# Design review: a minibinder against a Xylariaceae velvet domain

A phenylalanine on one of the target's β-strands stood out at this site, its ring gathering side chains from neighbouring binder strands. The target was a velvet domain-containing protein from Xylariaceae, and the starting design was an 84-residue minibinder.

Target sequence: MPSVAVEPPTQVQRGVILYPPLVVSSPNGQYTFFQAVLVDSHGRIVDPDLLQGTLSVCPQVLDTSSHSSRGPKDFAVFPDLFISRSGTYTIRVNAYQMDYQSTPPTTYHGATVATREIRVRSSAVAEGRPSNSEARIMDRLSQAGFPIP

Starting binder: MKFYLWPPPEDEGLQIIIVLNEEGEPIKTLTNKKARVVGNELILPSGKRIPLKSPFSFKDLEGREQESKIYEIDEEEFEELLEQ

This is the structural model for those sequences.
Amino acid sequence: MPSVAVEPPTQVQRGVILYPPLVVSSPNGQYTFFQAVLVDSHGRIVDPDLLQGTLSVCPQVLDTSSHSSRGPKDFAVFPDLFISRSGTYTIRVNAYQMDYQSTPPTTYHGATVATREIRVRSSAVAEGRPSNSEARIMDRLSQAGFPIP
Amino acid sequence: MKFYLWPPPEDEGLQIIIVLNEEGEPIKTLTNKKARVVGNELILPSGKRIPLKSPFSFKDLEGREQESKIYEIDEEEFEELLEQ
Repeated sequence: MPSVAVEPPTQVQRGVILYPPLVVSSPNGQYTFFQAVLVDSHGRIVDPDLLQGTLSVCPQVLDTSSHSSRGPKDFAVFPDLFISRSGTYTIRVNAYQMDYQSTPPTTYHGATVATREIRVRSSAVAEGRPSNSEARIMDRLSQAGFPIP
Repeated sequence: MKFYLWPPPEDEGLQIIIVLNEEGEPIKTLTNKKARVVGNELILPSGKRIPLKSPFSFKDLEGREQESKIYEIDEEEFEELLEQ
């Protein structure tokens, strides 16, 4: 099952790239790509143009234990998402499996995970801060070449 | 390389372009809003029409058979969708 490894901020100014970045983790090899969609406070998917940036990502493996107690995990970093309209939203991340052995390849909707609520304001908002555990994950991902802003 | 365009079911989100390597493994995805789906055809910004390959089905997480629409595009068509 996928999980949110790093949450976007609870508040952001419209048009400002989300920091901390949204990061999703999953068991190694379980999903082939992830798609982010914006959901309003009523649970409805909004106009796709309201969420911008890199909206789909292939996960990359991070061997989180050189000492191997848990094995490798896959991570998908959404480095540059921004929301262009004020309001209250969540970001839903759809995880997909692709059977590329078929002709043509078959895609399955494997799972969905959602972020905490994001209040998007017109006026300036202080930059978000990751938790200590999120910062630790971000550091490891950055060292491994993931696109952590 | 092979290029596929997959619109999510029920108009959820943007169309996804999936790039496969020579071994058929997905190596990159991109979102796209420049093509339109009309019936079983994909219509590119140039007006070129790409028919759905048929028959095609997939199984969801609950094992239910679902119909899926996936379009094979060539490199020139992929590049047309990349233009900003």

Initially, binder Trp6, Ile16, Ile18 and Thr29 surrounded that ring, target Phe33, while binder Phe56, Phe58, Lys59 and Leu61 lay along target Pro104 to His109. Each variant was built on the best design so far, called the reference. All structures and effects on binding were computed, not measured.

## Variant 1

On the matter of Y4V+G13M+T29F+T31Y, predicted binding suffered. Binder Thr29 had rested on target Phe33 and Cys58 and hydrogen-bonded to Ser56, while binder Thr31 met target Leu55 and Ser56. The variant could not be placed reliably. Aromatic rings may have crowded this surface, although no substitution was tested alone.

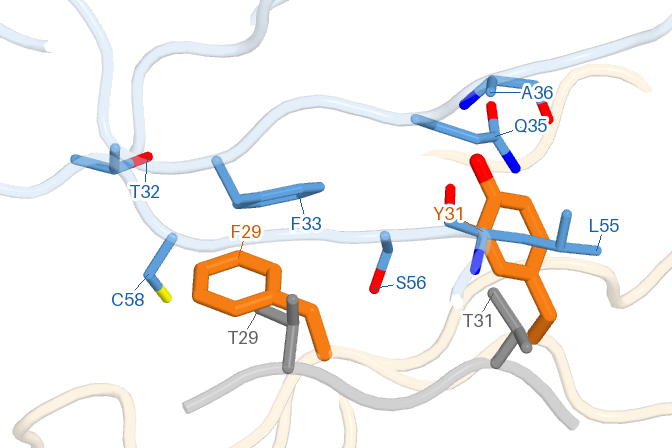
T29F+T31Y overlaid on the reference pose near target Phe33, Leu55, Ser56 and Cys58, with old side chains gray, new ones orange and target residues blue. Dashes in these pictures mark polar contacts in a single prediction; some don't hold up in repeat predictions, and the text doesn't count them.

## Variant 2

Binding-wise, the D11L+L14V variant was predicted to be greatly improved. Binder Asp11 had lacked a stable partner, whereas Leu11 settled against target Gln35 and Val37, plausibly covering a patch ill suited to a charge. Binder Val14 still touched target Pro48 but gave up Leu55 and the backbone hydrogen bond to Gln35. Elsewhere, binder Ser57 gained packing with target Thr106 and a backbone bond to Thr107. Both substitutions were carried forward.

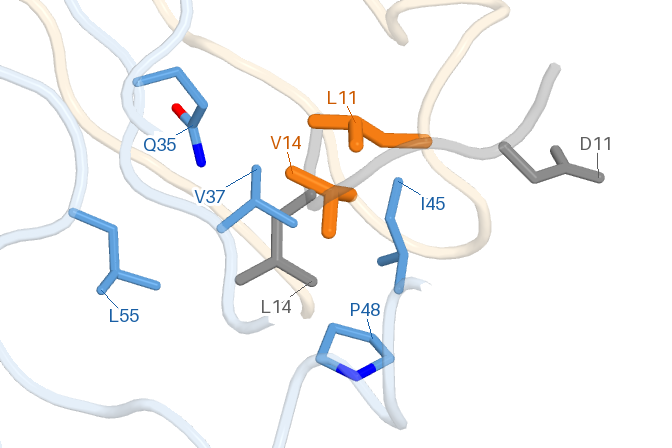
D11L+L14V with target Gln35, Val37, Ile45, Pro48 and Leu55.

## Variant 3

The computed effect of E10S+E25D on binding, judged against the reference, was a large reduction. Binder Glu10 had hydrogen-bonded to target Tyr96 and His109; serine, probably too short to reach them, only grazed target Gln35 and Ile45. Binder Glu25 had little contact to lose, making E10S the likelier cause.

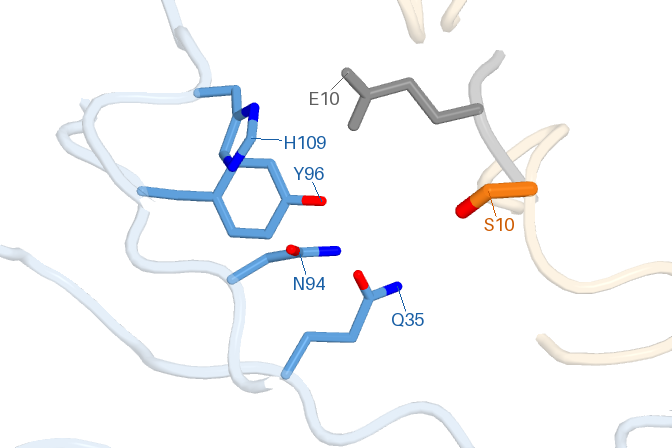
E10S with target Gln35, Asn94, Tyr96 and His109.

## Variant 4

The predicted affinity of P7N+V14L+S57T+Y71F came out about even with the reference. Binder Leu14 met target Pro48 as valine had, and binder Thr57 preserved the packing on target Thr106 and the backbone bond to Thr107. Binder positions 7 and 71 stayed uninvolved. The tolerance for restoring leucine suggested that D11L had driven the earlier gain. The reference was kept.

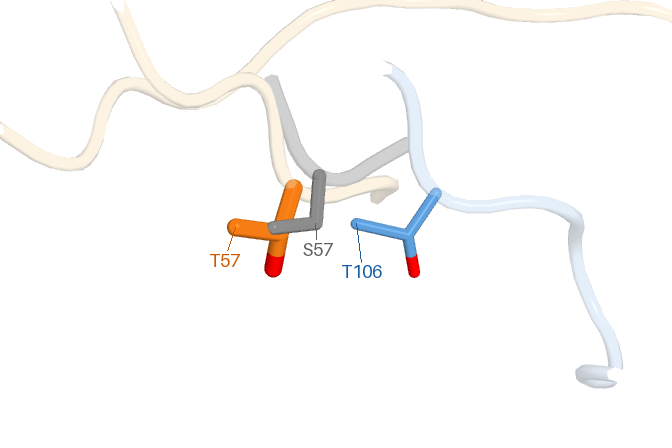
S57T beside target Thr106.

## Variant 5

When E10Q+L11K+I16V+I18V went into the binder, modelled affinity fell sharply, and no dependable complex emerged. The substitutions neutralized binder Glu10, put a charge where binder Leu11 had covered target Val37, and shortened the isoleucines over target Phe33. Any of these could have contributed.

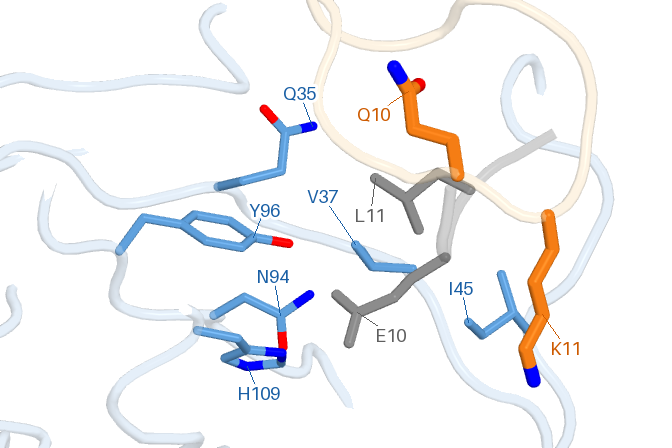
E10Q+L11K overlaid on the reference pose near target Gln35, Val37, Tyr96 and His109.

## Variant 6

The verdict on E10S+F56I+L61I+I70N was much weaker predicted binding. The binder's placement was uncertain, so new contacts could not be read. Besides shortening binder Glu10 again, the variant removed the ring of binder Phe56, which had lain across target Pro105, Thr106 and Thr107.

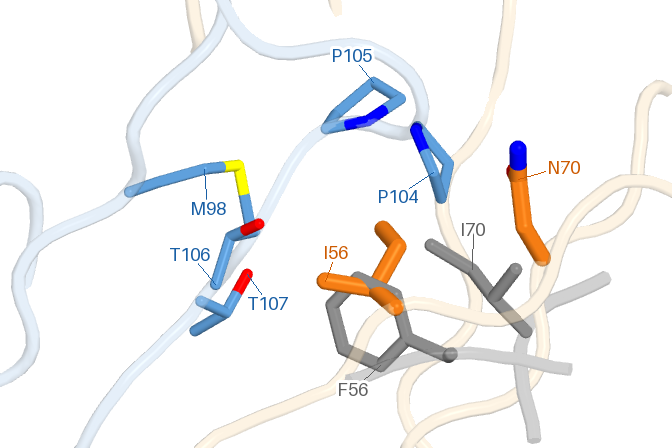
F56I+I70N with target Pro104, Pro105, Thr106 and Thr107.

## Variant 7

With P8N+I18F+E25K+T29V, predicted binding improved. Binder Asn8 made a hydrogen bond to target Tyr96 that proline had not offered. Binder Val29 traded threonine's hydrogen bonds for packing across target Phe33, Ser56, Val57 and Cys58, suggesting that a compact nonpolar group suited this spot. Binder Phe18 retained target Phe33 and Met98, and binder Lys25 found no lasting partner. The contributions could not be separated, and all four substitutions entered the reference.

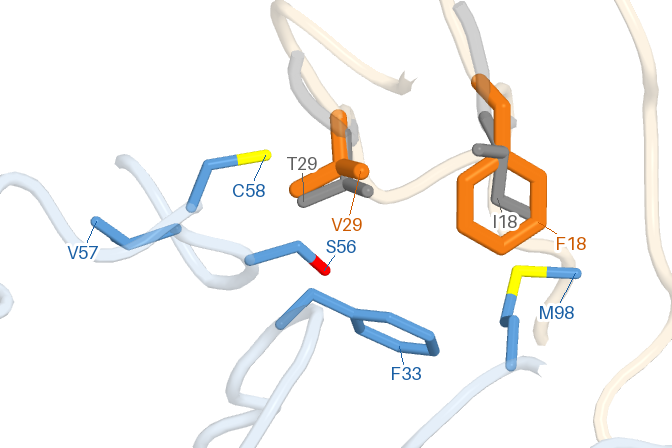
I18F+T29V with target Phe33, Ser56, Val57, Cys58 and Met98.

## Variant 8

In modelled binding, the E10K+L30I+D60Y+I70V variant was severely impaired. It yielded no trustworthy pose. Binder positions 30, 60 and 70 had only skimmed the target, so suspicion fell on the charge reversal: lysine could not accept hydrogen bonds from target Tyr96 and His109 as glutamate could.

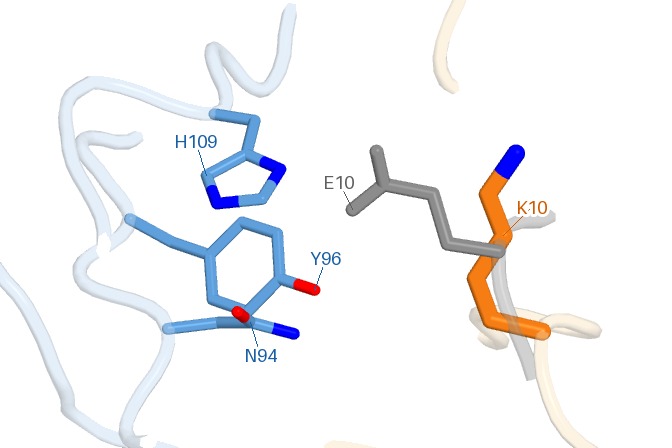
E10K overlaid on the reference pose near target Asn94, Tyr96 and His109.

## Variant 9

The effect of W6T+K59Q was a steep drop in predicted binding. Binder Trp6 had spanned target Phe33, Tyr96 and Thr107, none of which the small threonine held. Binder Asn8 also lost its bond to target Tyr96. Binder Gln59 kept lysine's backbone bonds to target Thr107 and His109 and its packing on Tyr108, pointing to the missing indole as the cause.

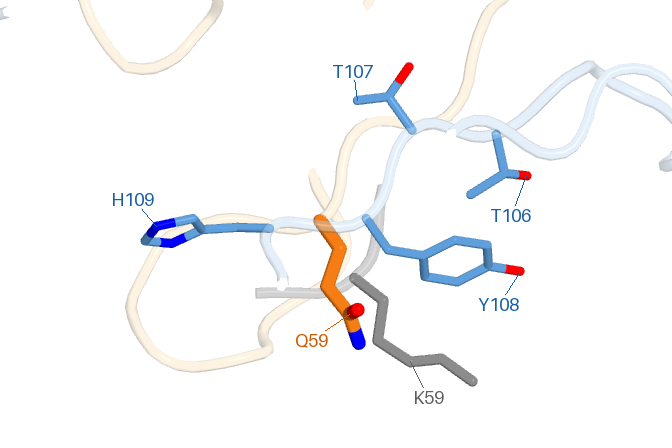
K59Q with target Thr106, Thr107, Tyr108 and His109.

## Variant 10

The computed affinity of Q15N+P26L+L30G+L61I came out ahead of the reference. Binder Leu26 kept proline's contact with target Thr32 and also reached Met98, a plausible hydrophobic gain. Binder Ile61 held target His109 and Ala111 but released Gly110, while binder positions 15 and 30 made little or no contact.

Packing also shifted elsewhere: binder Tyr4 and Leu20 engaged target Tyr100, binder Trp6 and Phe18 left target Phe33, and the tryptophan lost target Tyr96. All four substitutions were carried forward, with no single one established as the cause.

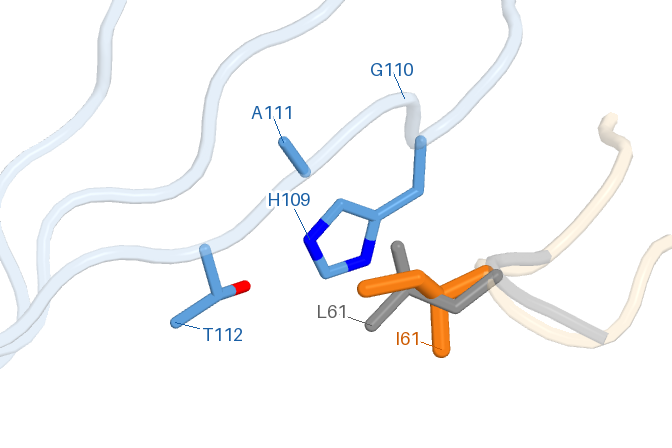
L61I with target His109, Gly110, Ala111 and Thr112.

## Variant 11

Putting T31V+I61K+I70V+F78Y into the binder lowered its expected affinity. Binder Val31 still touched target Leu55 but lacked the hydroxyl that had presumably made the hydrogen bonds to target Ser56. Binder Lys61 lost target Ala111, binder Val70 lost target Tyr100, and binder position 78 remained outside the interface. Threonine to valine had accompanied a gain at binder position 29, but here it came with several plausible costs.

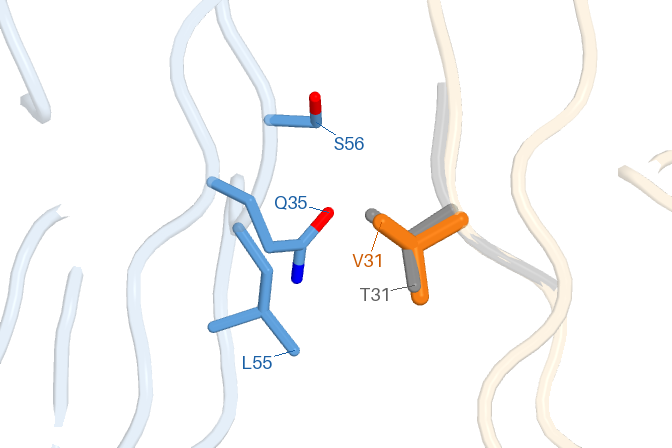
T31V with target Gln35, Leu55 and Ser56.

## Variant 12

The computed verdict on E10D+F18M+K33M+D60N was greatly reduced binding. Binder Asp10 kept the charge but, being a methylene shorter, scarcely reached target Tyr96 and His109. Binder Lys33 had formed a salt bridge with target Asp49 and hydrogen bonds to the backbone of Pro48 and Leu51; methionine offered only packing. Binder Met18 retained target Met98 and binder position 60 stayed marginal, so the lost polar contacts seemed the best explanation.

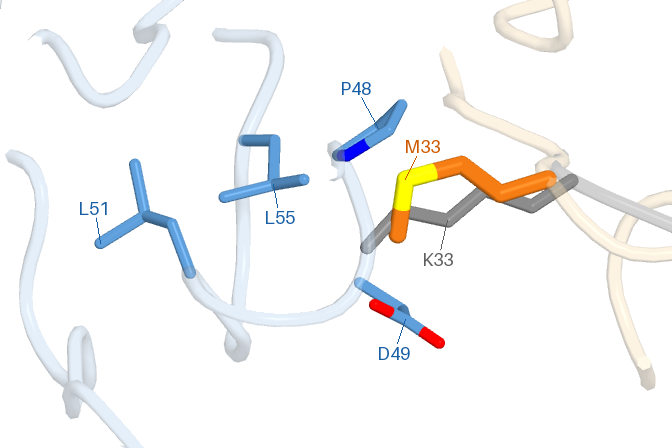
K33M with target Pro48, Asp49, Leu51 and Leu55.

## Variant 13

As for V14L+E23D+K33R+F56I, predicted binding suffered heavily. Binder Ile56 lost the ring's hold on target Tyr100, Pro105 and Thr107. Binder Arg33, although still positive, lost the salt bridge to target Asp49 and kept only the bond to the Leu51 backbone. Binder positions 14 and 23 preserved their contacts, but binder Glu10 lost its bond to target Tyr96, suggesting a wider disturbance.

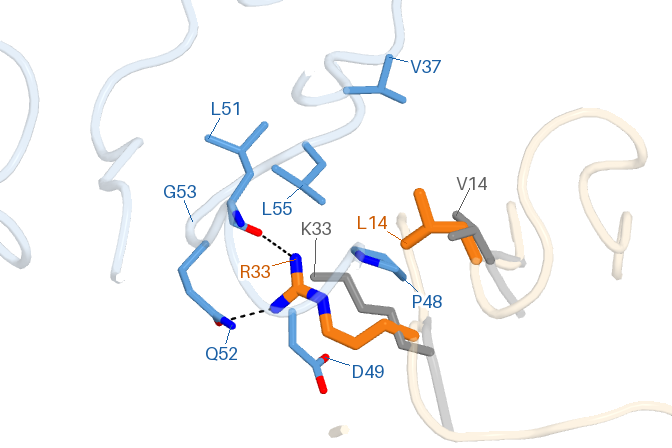
V14L+K33R with target Pro48, Asp49, Leu51 and Leu55.

## Variant 14

Binding-wise, E10D+L11N+D60A+I61K was modelled as badly impaired. Binder Asp10 bonded to target Tyr96 but no longer to His109, and binder Asn11 kept target Val37 while losing Gln35 and Ile45. Binder Ala60 and Lys61 made no stable contact. A shorter acid and polar replacements for hydrophobic side chains probably each took a toll.

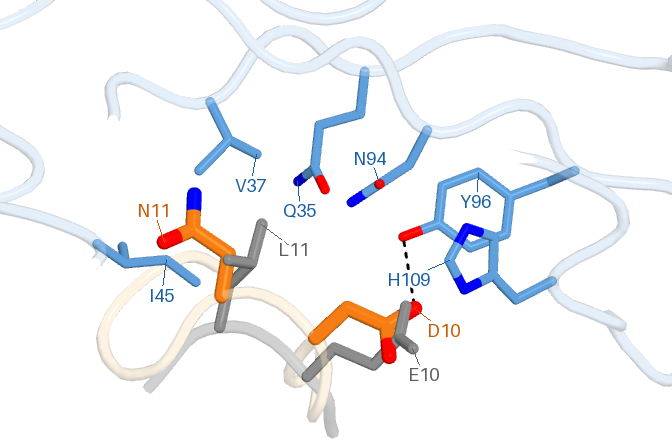
E10D+L11N with target Gln35, Val37, Ile45, Tyr96 and His109.

## Variant 15

The predicted effect of E10S+G24F+G30F+S57A was a large loss of binding, with no reliable docked arrangement. Binder Ser57 had bonded to target Pro105 and Thr107 through its backbone, which alanine could in principle also do. Shortening binder Glu10, or replacing glycines near the target with bulky rings, seemed more likely to be responsible.

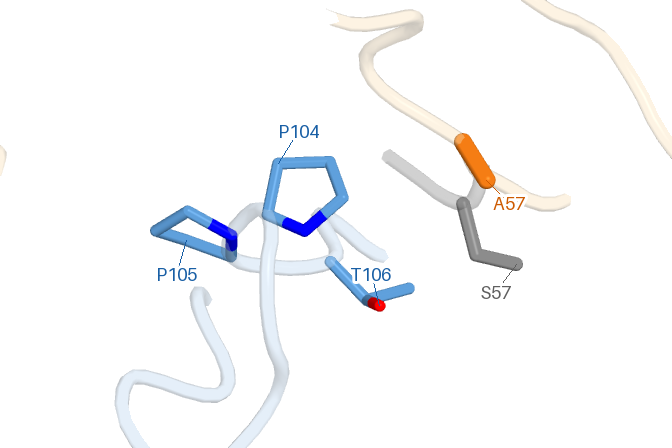
S57A with target Pro104, Pro105 and Thr106.

## Variant 16

The modelled affinity of N8A+E23D+T31A+F58R came out far behind the reference, and the pose was unresolved. Alanines removed the polar groups with which binder Asn8 had engaged target Gln35 and Tyr96, and binder Thr31 had engaged target Ser56. Arginine introduced a charge where binder Phe58 had nestled against target Tyr96, Thr107 and His109. Any of these might have mattered.

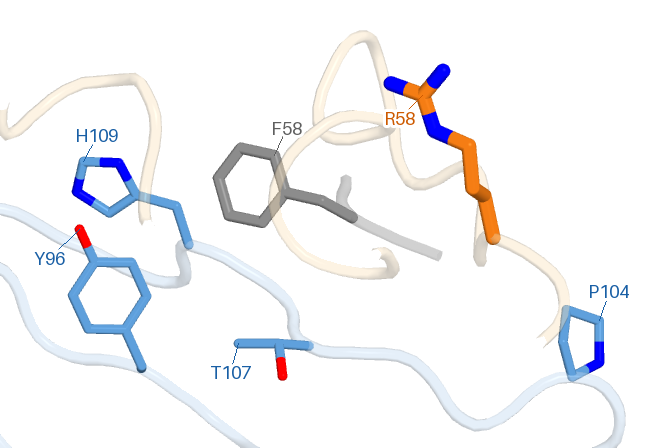
F58R overlaid on the reference pose near target Tyr96, Thr107 and His109.

## Variant 17

When N8V+L26F+V29S+F56D went into the binder, predicted affinity fell steeply. Without a credible pose, the cause remained open. Binder Asn8 lost its amide, binder Leu26 grew bulkier beside target Thr32 and Met98, and polar groups replaced binder Val29 and Phe56, which had covered target Phe33 and Tyr100 respectively.

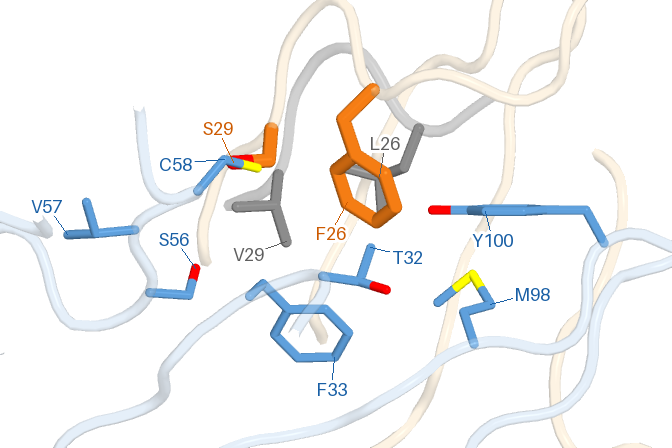
L26F+V29S overlaid on the reference pose near target Thr32, Phe33, Cys58 and Met98.

## The final design

Variant 10 was the best overall, with a confidently modelled interface and far better predicted binding than the start. It carried P8N+D11L+L14V+Q15N+I18F+E25K+P26L+T29V+L30G+L61I.

Final binder: MKFYLWPNPELEGVNIIFVLNEEGKLIKVGTNKKARVVGNELILPSGKRIPLKSPFSFKDIEGREQESKIYEIDEEEFEELLEQ

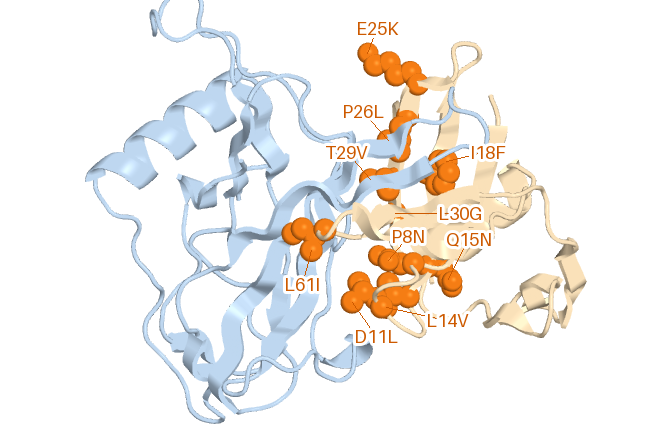
The final complex, with the target pale blue, the binder pale orange and side chains that differ from the start as orange spheres.

## What this target wanted

The predictions favored polar side chains of specific reach: binder Glu10 against target Tyr96 and His109, binder Asn8 against target Gln35 and Tyr96, binder Thr31 at target Ser56, and binder Lys33 at target Asp49. Binder positions 57 and 59 paired with the target backbone along Pro105 to His109.

They also favored aromatics at binder positions 6, 56 and 58, around target Thr107, and branched hydrophobic residues elsewhere: binder Leu11 over target Val37 and Ile45, binder Leu26 by target Met98, binder Val29 on target Phe33, and binder Ile61 by target Ala111.

The clearest thing to avoid was replacing binder Glu10, since every variant that did so fared far worse, even with aspartate. Removing those aromatics, replacing binder Thr31 or Lys33, and putting lysine at binder positions 11 or 61 also accompanied predicted losses. Because substitutions always came in groups, each of these preferences remained an inference.